# Designing a nanobody against a RelE/ParE family toxin

The target is a type II toxin-antitoxin system RelE/ParE family toxin from Acetobacterium wieringae.

Target sequence: MYKIEFYCDQNGKEPVLQYLEELACKNDKDSRIKLNKIRDYMKILKEHGTRAGEPYVKHIEGEIWELRPLRDRILFVGWDGNRFIWSYVKI

Starting nanobody, numbered sequentially along the chain: QVQLQESGGGLVQAGGSLRLSCAASGRTSKILSMGWFRQAPGTEREFVAAINVFFDLEYYADSVKGRFTISIDKAKNTVYLQMNSLKPEDTAVYYCAASRRLPRNAGYDYWGQGTQVTVSS

The two are predicted to dock like this:
Amino acid sequence: MYKIEFYCDQNGKEPVLQYLEELACKNDKDSRIKLNKIRDYMKILKEHGTRAGEPYVKHIEGEIWELRPLRDRILFVGWDGNRFIWSYVKI
Amino acid sequence: QVQLQESGGGLVQAGGSLRLSCAASGRTSKILSMGWFRQAPGTEREFVAAINVFFDLEYYADSVKGRFTISIDKAKNTVYLQMNSLKPEDTAVYYCAASRRLPRNAGYDYWGQGTQVTVSS
């Protein structure tokens, strides 16, 4: 089972985690649906890694992959064969 | 208005095991993360382990990886810290913490009173 980590830059900013916190703080249906879908896709990535394939993940270039829950796009990279670092959220 | 009650601390010999418990009560419906910190005399409080209950993500300090395991019983709002292969340097007061946000090793809103863990050589 793979581990998921969130990228933290040298200034302490965590773009993906910050996005998830913003969704969790909103109290509307769209935000709840997005959070639940992200959670479901995270479970799939933990269990299968990038072998989950489309529609869950797509290879972008090099070591960079994209998780595709609904309309959200979360870029991630593999790390040491056991971990994925969630780095950036595209709007 | 969240209260955290730790239990399970005590004296144990090196190589032994302990299991800490932290029960959350009060307005617990918005708690998204729970974790453990520790502080030995003359040192700063340090992160030990945390669990994000929404994403089921576990985080560990490097000094405890492979020896400590965090778990949660969501129905009881209770988090556990199973501590194996204890070392004298694990001696500290262990604090439970909780957050309505998704922190890892900082930014916790609620704190317990602490429970002493003493590991003798």

All structures and binding outcomes described here are computed predictions, and none comes from an experiment.

## Round 1

For the Phe55→Leu, Arg101→His variant, predicted affinity falls sharply relative to the starting design, which serves as the current lead. In that lead, Phe55 of the nanobody's CDR2 nestles among target Leu20, Ile38, Arg39 and Met42, while Arg101 of CDR3 only grazes target Glu21. The variant has no reliable binding pose. Leucine may fill the largely nonpolar site less well than a ring, although the two mutations cannot be judged separately.

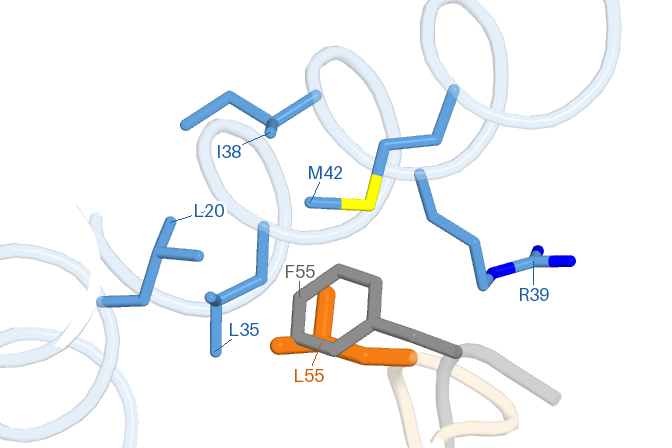
Phe55→Leu near target Leu20, Ile38, Arg39 and Met42, with the old side chain gray, the new one orange and target residues blue. In every panel, a dashed line is a polar contact in that particular model; the text counts only contacts that most of the models share.

## Round 2

Binding following Phe54→Thr and Arg101→Tyr is computed to be far weaker. The lead's Phe54, in CDR2, lies against target Leu35 and Arg39, both helix residues. Threonine is smaller and more polar, and probably cannot cover that surface. The variant cannot be placed with confidence, so the part played by Tyr101 is unknown.

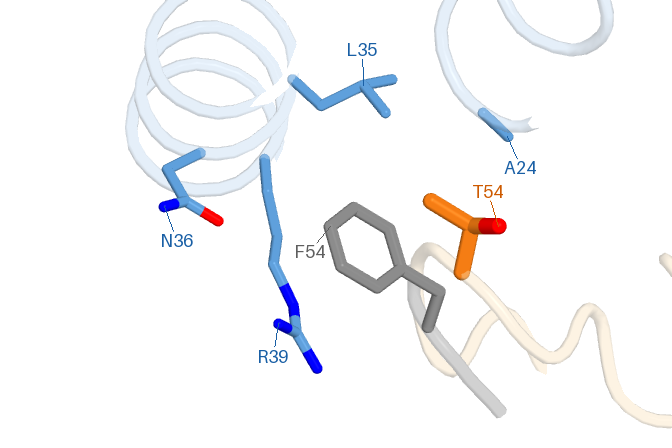
Phe54→Thr beside target Leu35, Asn36 and Arg39.

## Round 3

The pair Leu57→Ala and Leu102→Phe underperforms the current lead by a wide predicted margin. The nanobody's Leu57 (CDR2) contacts target Phe6 and Met42, and its Leu102 (CDR3) rests on target Leu17, Leu20 and Glu21. Alanine could leave a gap at the first site, and a rigid ring could crowd the second. No dependable pose emerges to distinguish these possibilities.

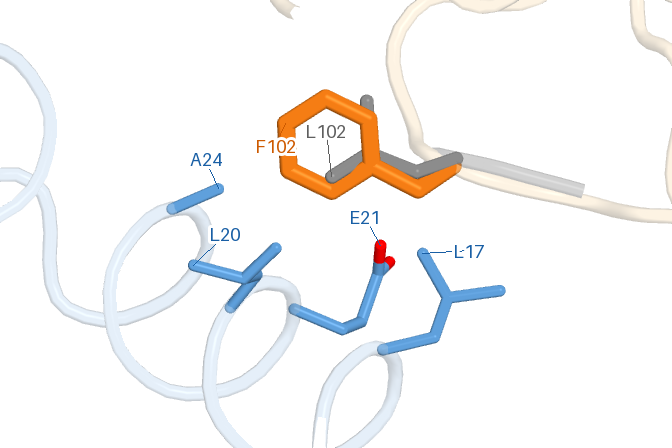
Leu102→Phe among target Leu17, Leu20, Glu21 and Ala24.

## Round 4

Predicted binding strength for the Phe54→Arg, Tyr59→Arg variant is far below that of the current lead. The nanobody's Tyr59, in CDR2, only brushes target Phe6, so the larger disturbance is plausibly at position 54. There a positive charge replaces the ring beside target Arg39, which is itself positive. The binding geometry becomes uncertain.

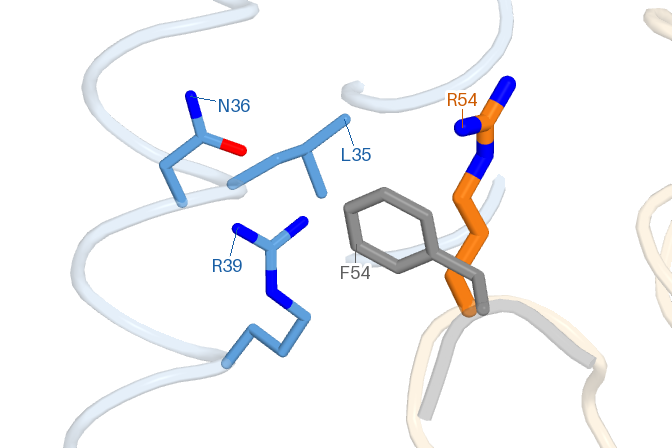
Phe54→Arg next to target Leu35, Asn36 and Arg39.

## Round 5

Under Phe55→Lys and Arg104→Ser, modelled binding is much worse. Lysine brings a charge to the site lined by target Leu20, Ile38 and Met42, where shedding water would be costly. Serine removes the salt bridge from Arg104 in CDR3 to target Glu14. Either could explain why no convincing complex forms.

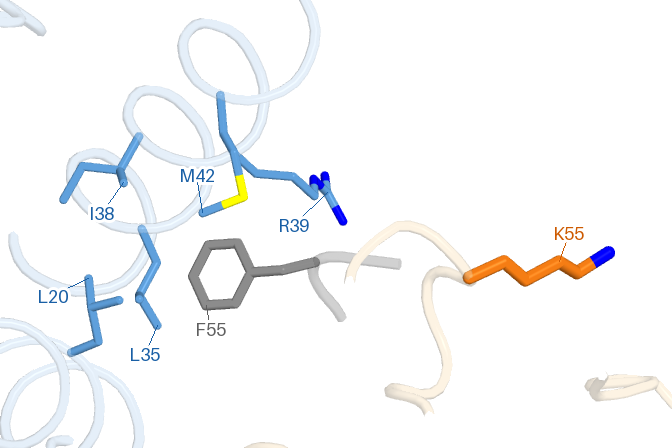
Phe55→Lys, overlaid on the lead's pose, with target Leu20, Ile38, Arg39 and Met42.

## Round 6

For the Phe55→Arg, Leu57→Asn variant, expected affinity drops steeply. The lead's Phe55 and Leu57 both touch target Met42 and together cover a hydrophobic patch running from target Phe6 to Ile38. Charged and polar replacements seem poorly suited to it, and the pose is no longer well defined. The starting design remains the current lead.

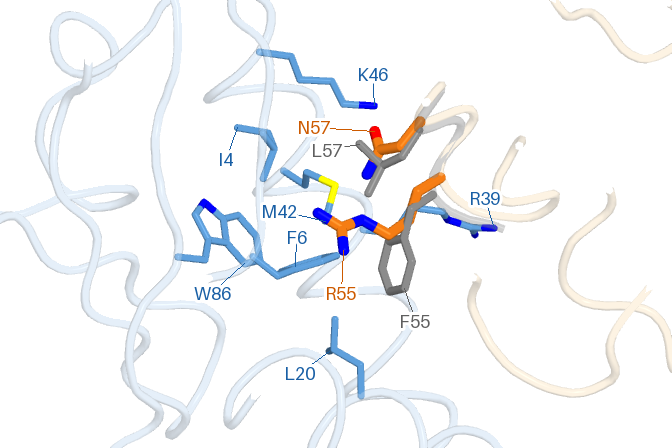
Phe55→Arg and Leu57→Asn, overlaid on the lead's pose, near target Phe6, Leu20, Arg39 and Met42.

## Round 7

Predicted affinity following Leu102→Met and Pro103→Arg turns out higher, and both mutations are carried forward in a new lead. Met102 keeps leucine's contacts with target Leu17, Leu20 and Glu21, including the backbone hydrogen bond to Glu21. Pro103 barely reached that glutamate, and Arg103 has no persistent partner. Elsewhere, the nanobody's Leu57 now also meets target Ile4. A more flexible CDR3 may settle better on the helix, but the contacts say little about which mutation helps.

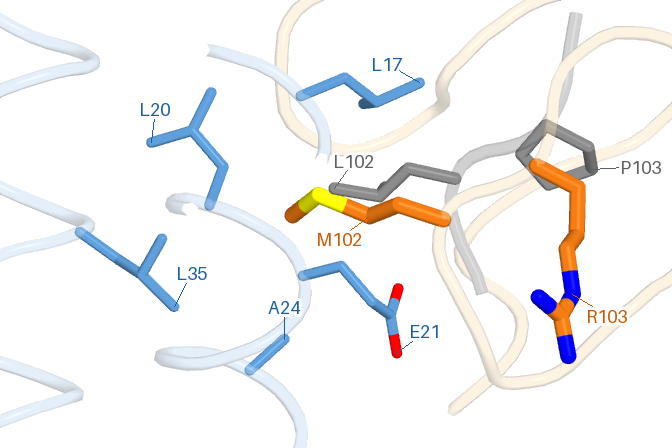
Leu102→Met and Pro103→Arg near target Leu17, Leu20, Glu21 and Ala24.

## Round 8

The combination of Asp56→Lys and Leu57→Met falls short of the current lead in predicted binding. Met57 keeps the contacts with target Ile4, Phe6 and Met42 and adds Glu5, so touching more of the target is not sufficient. The nanobody's residue 56, in CDR2, only skims target Lys46 before and after. Reversing its charge beside that lysine may nevertheless be unfavorable.

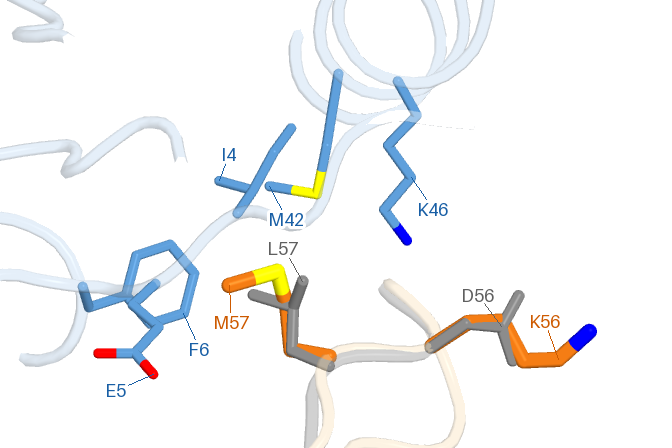
Asp56→Lys and Leu57→Met with target Ile4, Glu5, Phe6, Met42 and Lys46.

## Round 9

Binding for the Phe54→Leu, Leu57→Glu variant is predicted to be far weaker than for the current lead. The ring that covered target Leu35, Asn36 and Arg39 is gone, and a carboxylate replaces the leucine facing target Ile4, Phe6 and Met42. Burying a charge there is probably expensive, though both mutations may contribute. No trustworthy pose is found.

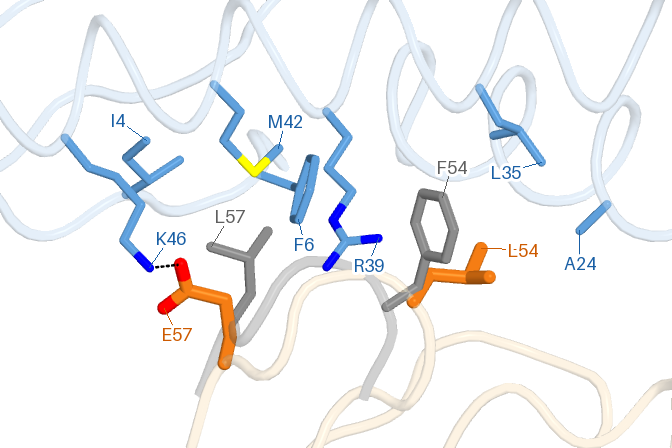
Phe54→Leu and Leu57→Glu with target Ile4, Phe6, Leu35, Arg39 and Met42.

## Round 10

Under Glu58→Pro and Arg101→His, computed binding is better, and this variant becomes the current lead. By this stage the nanobody's Arg101 touches target Cys25 and forms a salt bridge with Glu21. His101 instead lies against Glu21 and hydrogen-bonds to it. Neither residue at position 58 holds a lasting contact, so proline may act by stiffening CDR2.

The nanobody's Leu32 gains target Ala24 and its Arg103 gains target Leu17, while its Lys74 approaches the like-charged target Arg39. Lost are the Phe55 backbone bond to target Lys46, the Met102 contact with target Leu17 and the Arg104 salt bridge to target Glu14. These mixed changes credit neither mutation alone, but the tolerance of His101 points toward Leu55 as the problem in round 1.

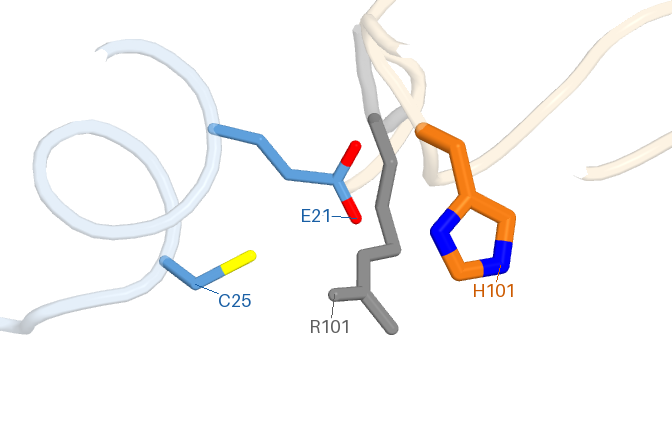
Arg101→His beside target Glu21 and Cys25.

## Round 11

For the Arg104→Tyr, Asn105→Leu variant, predicted affinity falls. In the current lead, Arg104 forms a salt bridge with target Glu5, and its CDR3 neighbor Asn105 hydrogen-bonds to the backbone of target Gly12. Both interactions disappear, although the backbone bonds to target Glu14 survive. Tyr104 adds contact with target Phe6 and Glu14, and Leu105 leans on Gly12, but nonpolar contact apparently fails to compensate on this acidic stretch.

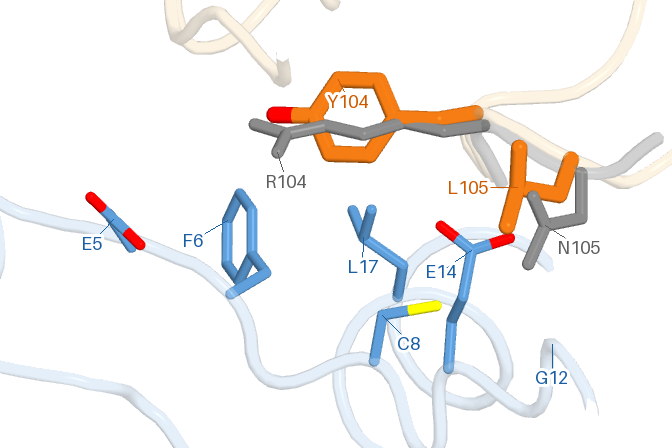
Arg104→Tyr and Asn105→Leu near target Glu5, Phe6, Gly12, Glu14 and Leu17.

## Round 12

Affinity following Arg103→Gly and Arg104→Pro is computed to be much lower. The lead's Arg103 now lies along target Leu17, Gln18 and Glu21, with a hydrogen bond to Gln18 and a salt bridge to Glu21. Glycine keeps only a faint touch on Leu17. Pro104, which has neither a charge nor a backbone NH, loses its hold on target Glu5, Glu14 and Leu17. The nanobody's Asn105 also gives up its hydrogen bonds, suggesting that this whole segment of CDR3 loosens.

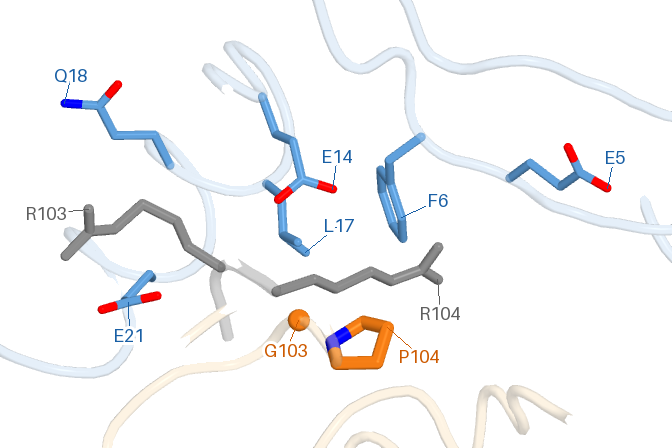
Arg103→Gly and Arg104→Pro with target Glu5, Glu14, Leu17, Gln18 and Glu21.

## Round 13

The variant with Leu32→Met and Arg103→Ser trails the current lead in the prediction. Met32, in CDR1, extends leucine's contact with target Ala24 to Glu21 and Cys25. Ser103 hydrogen-bonds to target Glu14 but abandons Leu17, Gln18 and Glu21. The nanobody's Arg104 also loses its backbone bond to Glu14, and its Phe55 slips away from target Ile38. These losses plausibly outweigh the longer reach of methionine.

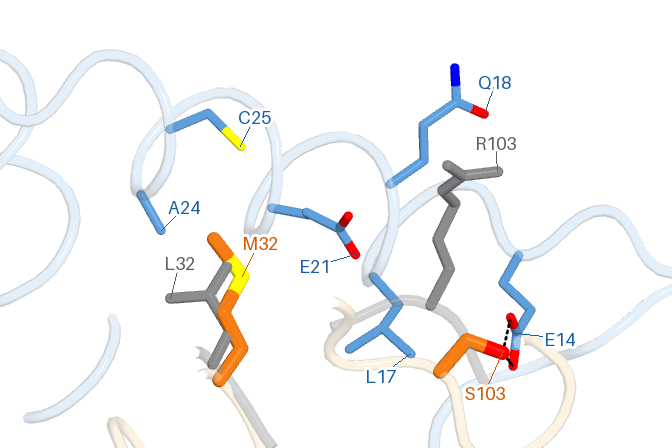
Leu32→Met and Arg103→Ser near target Glu14, Gln18, Glu21, Ala24 and Cys25.

## Round 14

Modelled binding strength for the Leu32→Tyr, Leu57→Val variant exceeds that of the current lead, which it replaces. Tyr32 touches target Ala24, as leucine did. The shorter Val57 keeps target Ile4 and Phe6 but no longer reaches Met42. The nanobody's Phe55 exchanges target Leu35 for Phe6, and both Phe55 and Asp56 gain backbone hydrogen bonds to target Lys46.

Valine may let CDR2 seat more closely, though its effect is not isolated from that of tyrosine. The gain comes even as Arg103 and Arg104 lose their salt bridges to target Glu21 and Glu5, respectively.

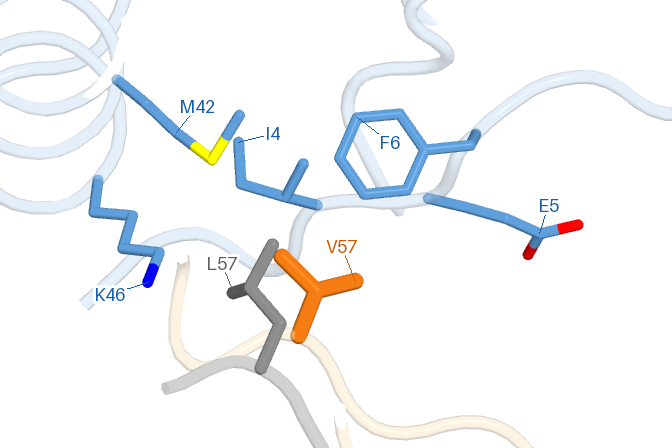
Leu57→Val among target Ile4, Phe6, Met42 and Lys46.

## Round 15

Under Tyr59→His and Asp109→Glu, predicted binding is essentially unaffected, and neither mutation is kept. The nanobody's Tyr59 has no steady partner, and histidine merely grazes target Glu5. Its residue 109, in CDR3, makes no lasting contact in either form. Arg104 regains its salt bridge to target Glu5 while Phe55 loses target Phe6. Both mutated positions appear peripheral.

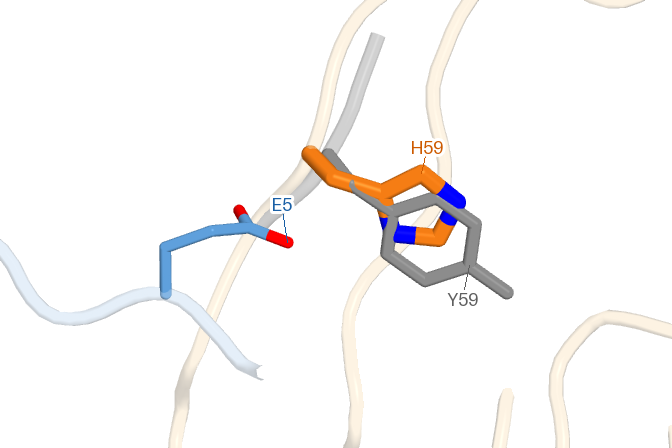
Tyr59→His near target Glu5.

## Round 16

For the Phe55→Leu, Arg103→Pro variant, expected affinity falls heavily, and no credible pose remains. The lead's Phe55 spans target Phe6, Leu20, Ile38, Arg39 and Met42. Its Arg103 contacts target Gln18 and Glu21 and makes a backbone hydrogen bond to the latter, a bond that proline could disrupt. The starting design held its pose with Pro103, however, so suspicion again falls mainly on the missing ring.

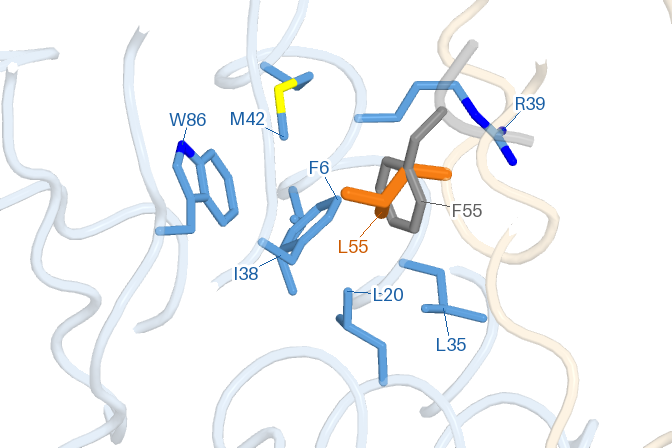
Phe55→Leu surrounded by target Phe6, Leu20, Ile38, Arg39 and Met42.

## Round 17

Predicted affinity following Tyr32→Gly and Phe54→Leu turns out far lower. Gly32 loses target Ala24, while Leu54 still reaches target Leu35 and Arg39. The nanobody's Met102 trades Ala24 for target Leu17, and its Asp56 loses the backbone bond to target Lys46. A restored salt bridge from Arg103 to target Glu21 does not rescue the design. Smaller side chains probably cover the target's helices less completely.

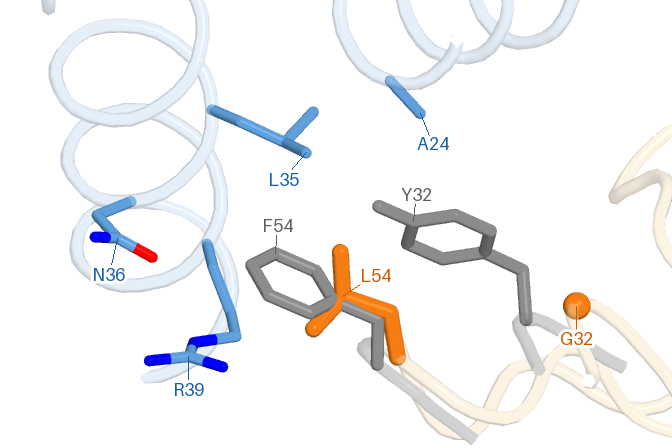
Tyr32→Gly and Phe54→Leu with target Ala24, Leu35 and Arg39.

## Round 18

The pair Phe54→Tyr and Asn105→Tyr is predicted to underperform the current lead. Tyr54 preserves the contacts with target Leu35 and Arg39 and adds hydrogen bonding to Asn36. Tyr105 loses asparagine's bond to the target Gly12 backbone and only brushes Cys8, Gly12 and Glu14. The nanobody's Met102 withdraws from target Glu21 and Ala24, and its Arg104 from target Leu17. The cost may therefore lie in CDR3, leaving the merit of Tyr54 unresolved.

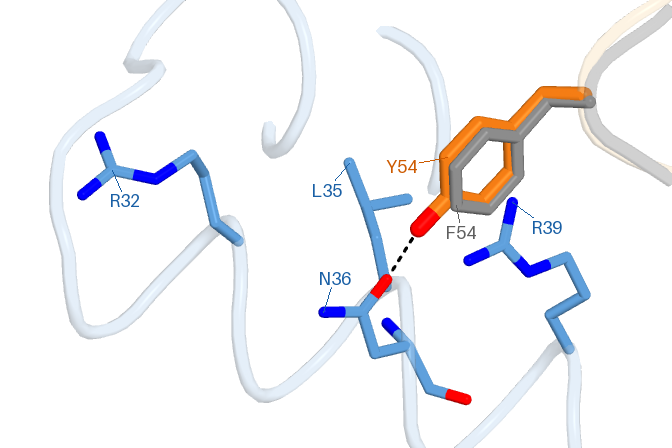
Phe54→Tyr near target Leu35, Asn36 and Arg39.

## Round 19

Computed binding strength for the Phe54→Leu, Phe55→Leu variant is far below that of the current lead. This time a variant with Leu55 does hold a pose, retaining target Phe6, Leu20, Arg39 and Met42 but not Ile38. Leu54 stays on target Leu35 and trades its packing against Arg39 for a backbone hydrogen bond. Such modest contact changes do not fully explain so large a drop. Since both replacements are hydrophobic, the size and flatness of the rings probably matter.

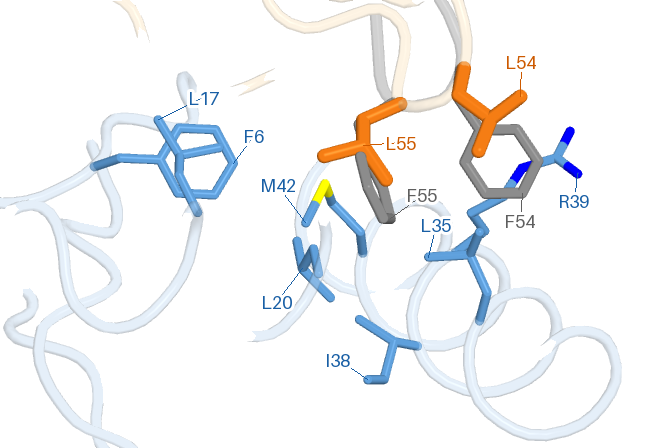
Phe54→Leu and Phe55→Leu with target Phe6, Leu20, Leu35, Ile38, Arg39 and Met42.

## The final design

The best design is the lead from round 14, which carries Leu32→Tyr, Leu57→Val, Glu58→Pro, Arg101→His, Leu102→Met and Pro103→Arg. It is predicted to bind far better than the starting nanobody, and its interface is modelled with confidence.

Final sequence: QVQLQESGGGLVQAGGSLRLSCAASGRTSKIYSMGWFRQAPGTEREFVAAINVFFDVPYYADSVKGRFTISIDKAKNTVYLQMNSLKPEDTAVYYCAASRHMRRNAGYDYWGQGTQVTVSS

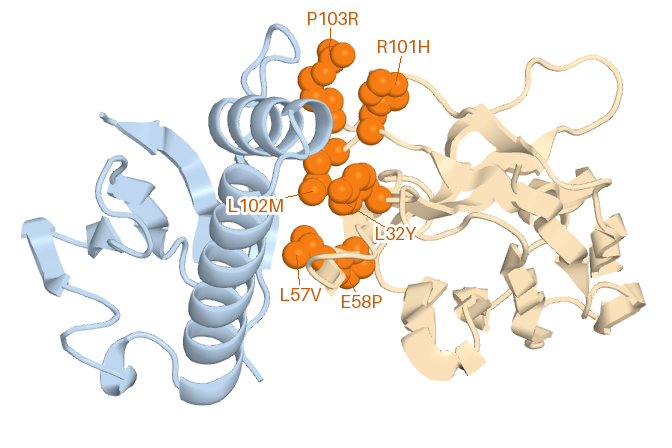
The final complex, with the target pale blue, the nanobody pale orange and the side chains that differ from the start shown as orange spheres.

## What this target wants from a binder

The predictions favor an aromatic pair in CDR2, with Phe54 over target Leu35 and Arg39, and Phe55 among target Phe6, Leu20, Ile38, Arg39 and Met42. Beside them, they favor a compact, branched hydrophobic residue such as Val57 against target Ile4 and Phe6. The backbone at nanobody positions 55 and 56 should stay within hydrogen-bonding reach of target Lys46.

Along the target helix from Leu17 to Ala24, the favored nanobody residues are a bulky Tyr32, a hydrogen-bonding His101, a flexible nonpolar Met102 and a long, basic Arg103. The acidic region beyond suits polar partners. In the final model, the nanobody's Arg104 forms a salt bridge with target Glu14 and hydrogen-bonds to the backbone of target Phe6, while its Asn105 bonds to the backbone of target Gly12.

The predictions disfavor losing either aromatic ring, putting charge at nanobody positions 54, 55 or 57, and stripping the polar side chains from positions 103 to 105. Extra contacts or a single new salt bridge do not reliably improve predicted binding. Because every mutation was tested with a partner, these preferences for individual positions remain inferences.